Student: What is the target, and where does the binder sit?

Tutor: It is a DUF982 domain-containing protein from Rhizobium tubonense, or possibly one domain of it. The site is a mostly helical surface with adjoining loops, mixing hydrophobic and polar side chains.

Student: The target's sequence is MQEQNRPSLIFTARKSLWRWEIKRMLSDMDWSRGIYVSTTGAEVFQLIDNTRSALKLLMNAWPVSDGRQFVNAMVLCQSVLDGQLDPDRARDAFIEAAWEANVVVRERAKSHP

The starting design, an 89-residue minibinder, is MSEREEMMEELDEFEEEFEKRVEKYPKNEVSKRKLRIFMNLLEYAKELIKEAEEDEDDEDDDDPSFISKLLKAILSFFEYFFEQIEELV

Modelled complex:
């Protein structure tokens, strides 16, 4: 039996965390258009205009903790923060997750040039 | 041992280590929710890996990079989870 002190997923994650955090800061760009979101049934709205804020809402205050679109939104948000995906793709995925969870969303009106 | 079996084994080991760690900190609503999300993500990852092996000839909605993205997200959420719990103390 081969004995190797191969780093586990946990140890690998710790070594990668520093690099991941720097990459995340550099790719934390605003969405082209923010959205107003209410997880309280349209009682209180907050503006979500970037991927990090969307991911925090999904992780910390979303009304559900599963669902296909919920998982997709979390994965795509993380991909954007990793610099691997256009921020607006995470925005679209977030909206789909909101529809799935009956979270009220309203898009901001377009600005004129 | 196949690449899939290696990935599943690593996920099982990761899950076991996570459960040991979760046992040692307060069970509040924040921890419960994040634990539930994490376990759901792990289950989705295992399911996708299993489905990739079971796909015969007709697979195309498959995105090999999606499984990779999901695994990276799980690792990132674990580290975030870990930091947040330490701050709650």
């Amino acid at each position: 039996m081969q004995e190797q002190n191969r780093p586990s997923l946990i140890f690998t994650a710790r070594k990668s965390l520093w690099r991941w955090e720097i990459k995340r800061m550099l790719s934390d760009m605003d969405w082209s258009r923010g959205i107003y979101v209410s997880t309280t049934g349209a009682e209180v709205f907050q503006l979500i205009d970037n991927t990090r804020s969307a991911l925090k809402l999904l992780m910390n205050a979303w009304p559900v903790s599963d669902g296909r679109q919920f998982v997709n939104a979390m994965v795509l948000c993380q991909s954007v923060l990793d610099g691997q995906l256009d921020p607006d793709r995470a925005r679209d995925a977030f909206i789909e997750a909101a529809w799935e969870a009956n979270v009220v969303v309203r898009e901001r009106a377009k600005s004129h040039p | 041992m196949s690449e899939r079996e290696e990935m599943m084994e690593e996920l099982d080991e990761f899950e076991e280590e996570f459960e040991k760690r979760v046992e040692k900190y307060p069970k509040n609503e924040v921890s419960k929710r994040k634990l539930r999300i994490f376990m759901n993500l792990l289950e989705y990852a295992k399911e996708l890996i299993k489905e990739a092996e079971e796909d015969e000839d007709d697979e195309d909605d498959d995105d090999p990079s999606f499984i990779s993205k999901l695994l990276k997200a799980i690792l990132s959420f674990f580290e975030y989870f870990f930091e947040q719990i330490e701050e709650l103390v």

How are mutations judged?

Tutor: Every structure and effect comes from comparing computed models of the interface, not from measurement. Each round mutates the best binder so far, called the reference, and is judged against it.

Student: How would you categorise R36H, F66A and F77H together?

Tutor: As strongly affinity-reducing, by prediction. In the reference, binder R36 rests on target S65, F66 on target V75, and F77 on target L55, M59, M74 and Q78. The variant has no reliable placement. A polar histidine plausibly suits that greasy patch poorly, but the three effects can't be separated.

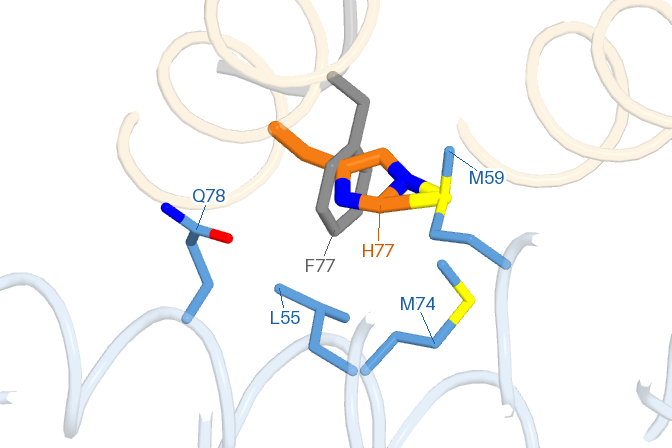
Binder mutation F77H beside target L55, M59, M74 and Q78, with the old side chain gray, the new orange and target residues blue. In every panel, a dashed line is a polar contact in that particular model; the description keeps to bonds found in a majority of the models.

Student: Would Y44L with F66N hurt how the binder sticks?

Tutor: Yes, it's predicted to hurt. Binder Y44 lies against target V71, and F66 against target V75. Both rings go at once, which may cost hydrophobic contact, though the variant's position is too uncertain to tell.

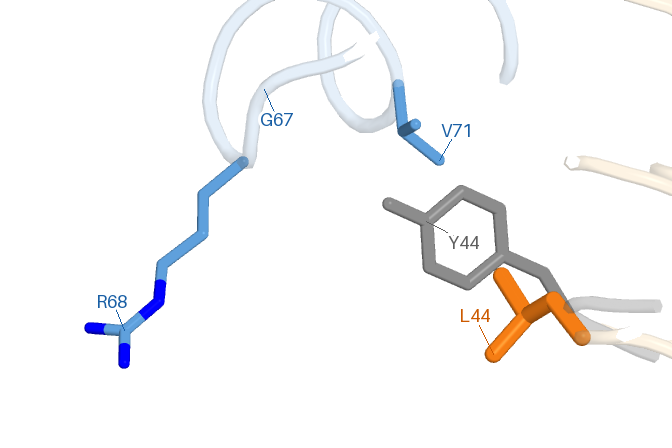
Y44L near target G67, R68 and V71.

Student: Is L41I with K69I predicted to improve on the reference?

Tutor: Yes, an improvement, and it becomes the reference. Binder I41 keeps the leucine's contact with target V71. K69 grazes target V75 and S79, and I69 only S79. The binder shifts, and its S76 gains a hydrogen bond to target D82, so the benefit may lie in how the whole helix settles.

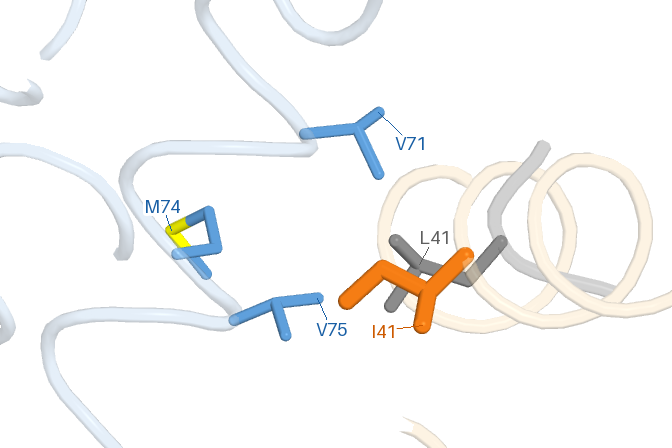
L41I near target V71, M74 and V75.

Student: What happens to binding with E17Y and S76E?

Tutor: It probably deteriorates. Binder position 17 makes no lasting contact either way. E76 still lies on target Q78, but the binder moves, and the serine's hydrogen bond to target D82 gives way to two neighbouring negative charges. Their repulsion is a likely contributor.

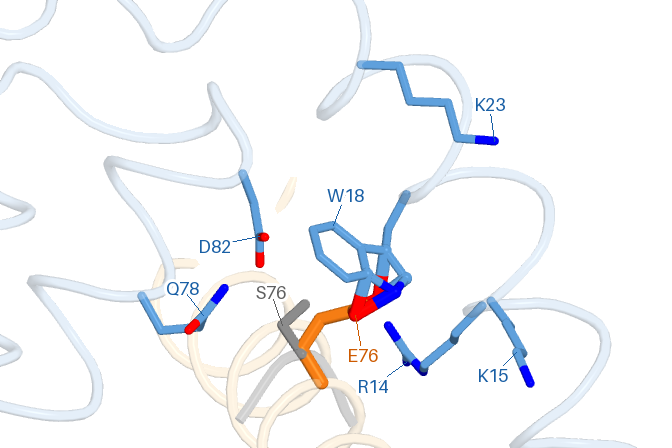
S76E with target Q78, D82 and nearby residues.

Student: Should I expect E17A with A73V to leave binding intact, or change it?

Tutor: Expect a change, much for the worse, with no dependable bound arrangement. Binder E17 has no steady partner, whereas A73 sits against target Q78. A branched valine may not fit there, and it favors helices less than alanine does.

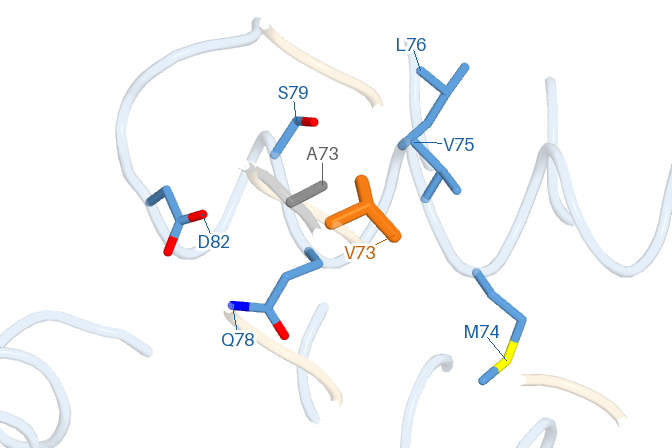
A73V, overlaid on the earlier pose, near target V75, Q78, S79 and D82.

Student: Is R36K with E79V predicted to strengthen or weaken binding?

Tutor: Neither; predicted binding stays about the same, so the reference stands. Binder R36 only brushes target S65, while K36 rests on S65 and D66 and forms a salt bridge with D66. As the pose changes, binder position 79 trades target S16 for A13 and R14. The new contacts bring no net gain.

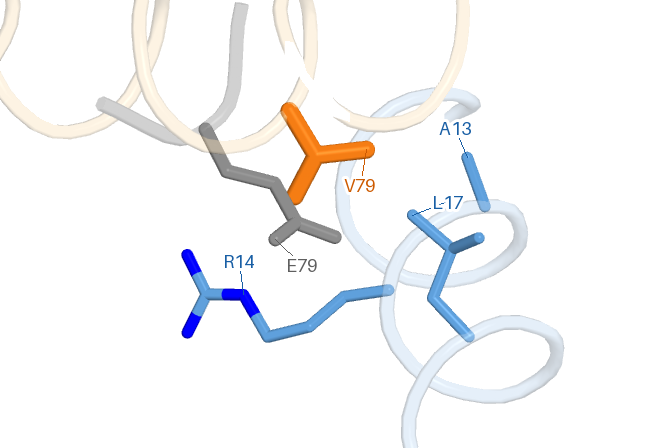
E79V near target A13, R14 and L17, with the old binder overlaid on the new pose.

Student: How would you categorise R21L, N40Y and F66Y?

Tutor: As sharply affinity-reducing in the prediction. Binder N40 hydrogen-bonds to the backbone of target S65; the bulkier Y40 instead lies across target D66, G67 and V71. The binder shifts, and its F77 loses target L55. Binder Y66 newly skims target L76 and R89, and position 21 stays clear. Losing the asparagine's bond is my main suspect.

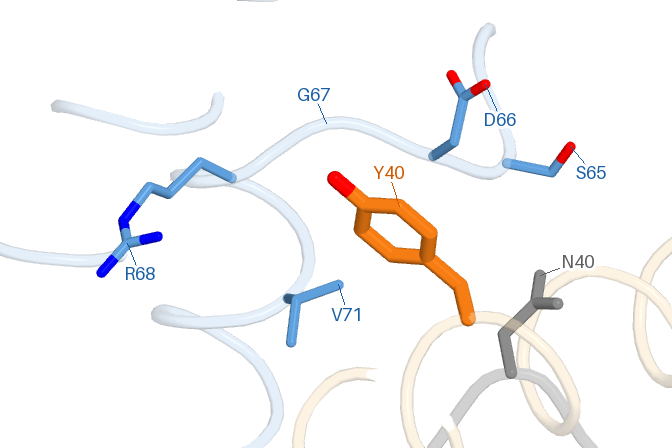
N40Y beside target S65, D66, G67, R68 and V71.

Student: Would R36I, F38W and A73V hurt?

Tutor: Yes, they're predicted to hurt badly, and the variant can't be placed with confidence. In the reference, binder R36 grazes target S65, F38 has no regular partner, and A73 meets target Q78. A73V again accompanies a large loss, which suggests tight space without proving it.

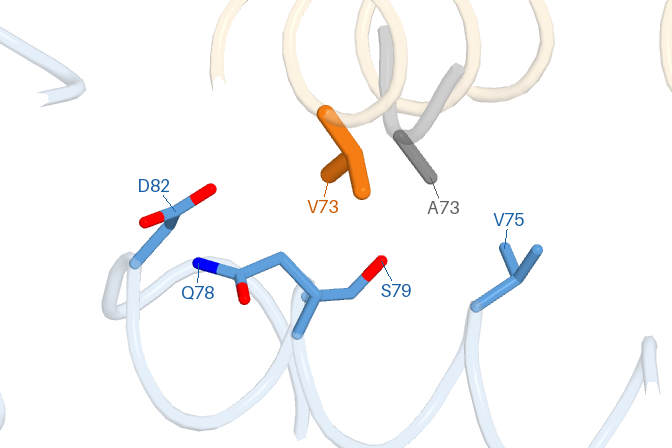
A73V near target V75, Q78, S79 and D82.

Student: Is F77L with E79P predicted to be an improvement?

Tutor: Yes, and both mutations are carried forward. Binder L77 keeps target L55, V75 and Q78 but gives up the phenylalanine's contacts with M59 and M74. The binder resettles, bringing its F81 onto target M59, so the smaller leucine may let neighbours share the patch. Binder position 79 lets go of target S16. Proline usually disturbs helices, and its role here is unclear.

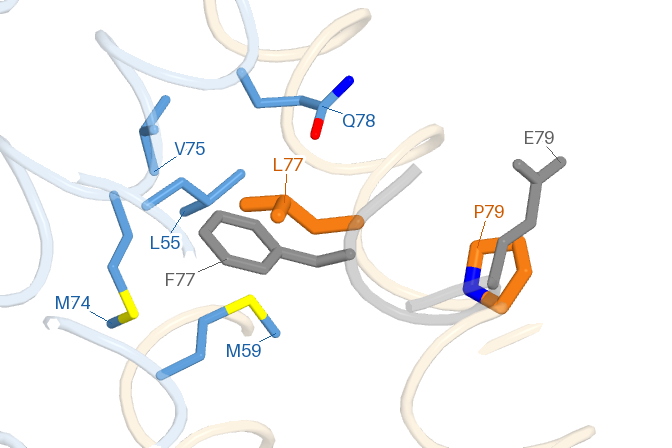
F77L and E79P with target L55, M59, M74, V75 and Q78, the old binder overlaid on the new pose.

Student: What happens with R33E and L88M?

Tutor: Binding probably stays level. Binder R33 donates hydrogen bonds to the backbone of target L58, M59 and W62, whereas E33 merely brushes target W62 and S65. But binder K34 picks up target M59's backbone and binder L77 reaches target M74, which may compensate. Binder position 88 stays off the interface.

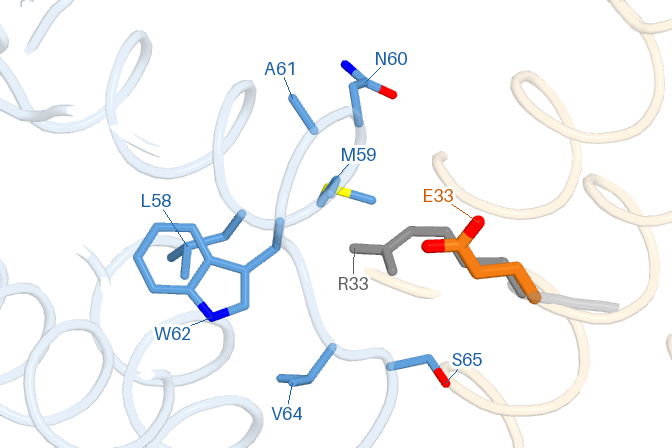
R33E near target L58, M59, W62 and S65.

Student: Should Y44W with S76K leave binding intact?

Tutor: No, expect a change for the worse. Binder W44 covers target V71, N72 and V75 as the tyrosine does, but loses its hydrogen bond to N72. Binder K76 keeps target Q78 and adds a salt bridge to D82, yet the pose moves and binder L77 leaves target L55. Perhaps the two larger side chains disturb the hydrophobic fit.

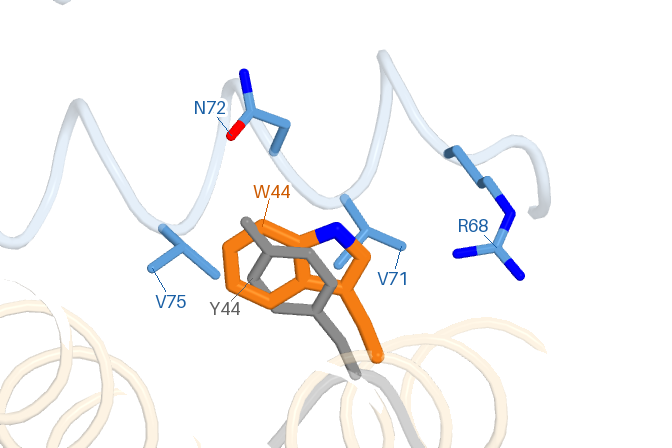
Y44W beside target R68, V71, N72 and V75.

Student: Are E47K, F66Y and K72R predicted to strengthen or weaken binding?

Tutor: Neither; the prediction hardly moves. Binder K47 forfeits the glutamate's salt bridge to target R68. Binder F66 skims target L85 and R89, while Y66 uses its hydroxyl to bond with R89. Binder position 72 grazes target D82 either way. The loss and gain may cancel, or both may be minor.

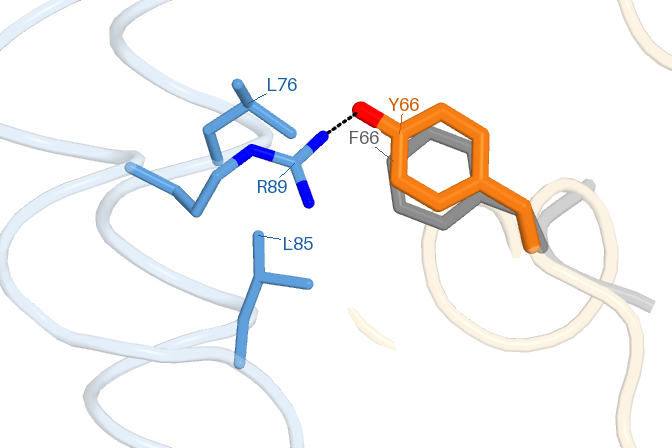
F66Y near target L76, L85 and R89, with the old binder overlaid on the new pose.

Student: How would you categorise R33Q with R36H?

Tutor: As affinity-neutral, by prediction. Binder Q33 drops the arginine's backbone bonds and leans on target S65. Binder H36 loses a hydrogen bond to S65 but lies on it and on target D66. The pose shifts, and again binder K34 finds target M59 and binder L77 finds target M74. Histidine at 36 is therefore tolerable, at least in this setting.

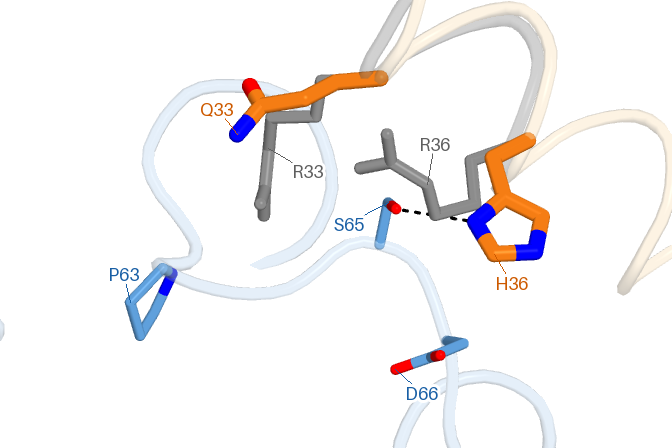
R33Q and R36H near target P63, S65 and D66, with the old binder overlaid on the new pose.

Student: Would Y44H, L70Q and Y80I hurt?

Tutor: No, they're predicted to help, and this becomes the reference. Binder H44 retains target V71 but releases N72 and V75. Binder Q70 stays on target V75 and L76, and I80 on target M59, like the residues they replace. Binder F66 gains target L76, while R33 loses its bond to target L58. Smaller side chains at 44 and 80 may ease the fit, but the contacts don't clearly explain the gain.

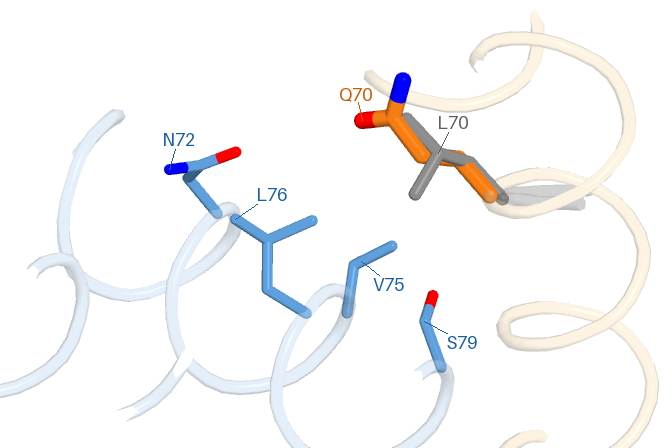
L70Q near target N72, V75, L76 and S79, with the old binder overlaid on the new pose.

Student: Is R36K with D63T predicted to improve on that reference?

Tutor: No, it's roughly equal. Binder K36 still rests on target S65 but swaps the arginine's hydrogen bond there for a salt bridge with target D66, apparently an even trade. Binder K34 also bonds to target M59's backbone. Position 63, in a binder loop, has no steady contact before or after.

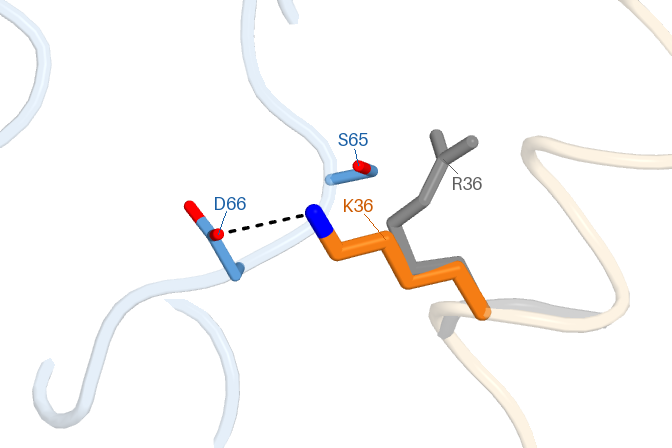
R36K beside target S65 and D66.

Student: What happens with F38M and S76N?

Tutor: Binding probably holds steady. Neither residue at binder position 38 engages the target. Binder N76 keeps the serine's contact with target Q78 and adds a hydrogen bond to D82. A small, neutral polar residue seems acceptable here, though the extra bond brings no evident benefit.

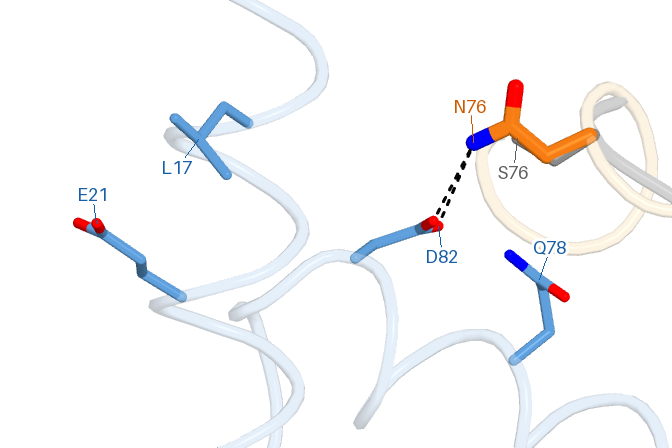
S76N near target L17, E21, Q78 and D82.

Student: Should I expect R36S with E86L to leave binding intact?

Tutor: No, expect it to get much worse. Binder S36 keeps a hydrogen bond to target S65 but loses the arginine's packing against it. Binder L86 brushes target I10, where the glutamate has no stable contact. Serine may be too short to cover the target loop, though E86L could share the blame.

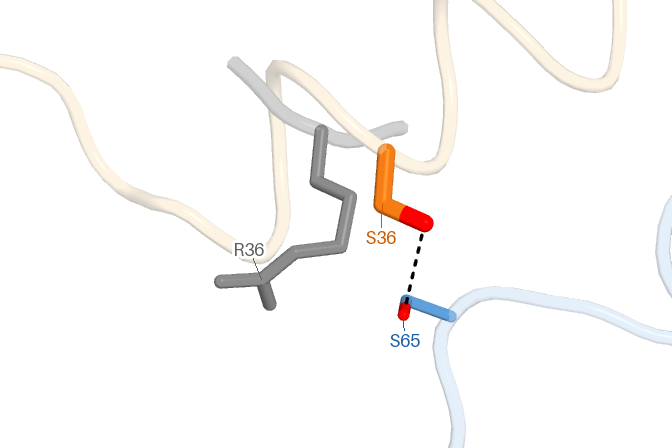
R36S beside target S65.

Student: Is R36K with E51T predicted to strengthen or weaken binding?

Tutor: Neither; predicted binding is about unchanged. Binder K36 again exchanges a hydrogen bond to target S65 for a salt bridge to D66, while still lying against S65. Binder position 51 remains out of contact. Lysine looks like a fair substitute for arginine here.

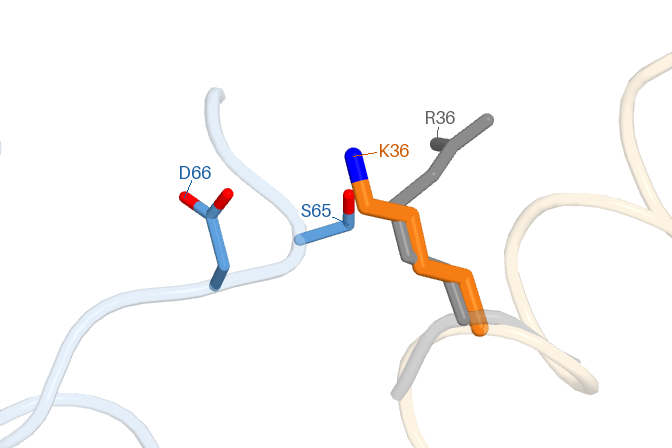
R36K with target S65 and D66.

Student: Which design comes out best overall?

Tutor: The one carrying L41I, K69I, F77L, E79P, Y44H, L70Q and Y80I. Its interface is confidently modelled, and it is predicted to bind far better than the start. Its sequence is MSEREEMMEELDEFEEEFEKRVEKYPKNEVSKRKLRIFMNILEHAKELIKEAEEDEDDEDDDDPSFISIQLKAILSLFPIFFEQIEELV

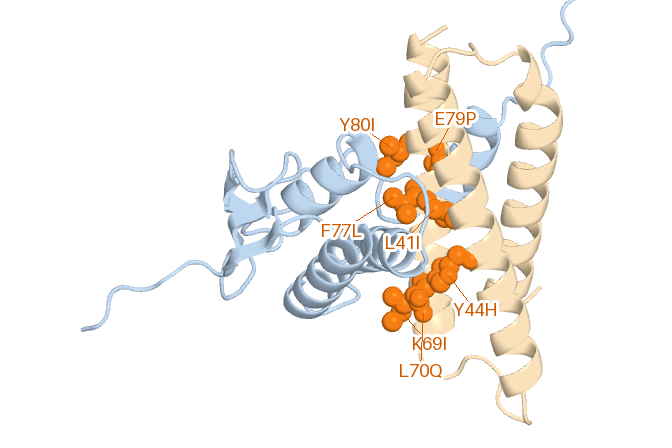
The final complex, with the target pale blue, the binder pale orange and side chains that differ from the start as orange spheres.

Student: So what does this target want from a binder?

Tutor: The predictions favor moderately sized hydrophobic side chains over target L55, M59, F70, M74 and V75, supplied by binder I37, I41, I74, L77, I80 and F81. At the edges, binder H44 covers target V71, Q70 lies on target V75 and L76, and F66 reaches target L76 and L85, with tyrosine tolerated at 66.

Along the target's loop, they favor binder N40 bonding to the backbone of target S65, and arginine, lysine or histidine at binder position 36 to cover that serine. Binder R33 bonds to the backbone nearby but appears replaceable, perhaps because K34 can step in. Facing target Q78 and D82, they favor alanine at binder position 73 and serine or asparagine at 76.

They argue against valine at binder position 73, tyrosine at 40, histidine at 77, serine or isoleucine at 36, leucine or tryptophan at 44, alanine or asparagine at 66, and long charged residues at 76. Each appears only alongside other mutations, so these warnings are inferences. Overall, the predictions seem to reward a snug fit more than added salt bridges.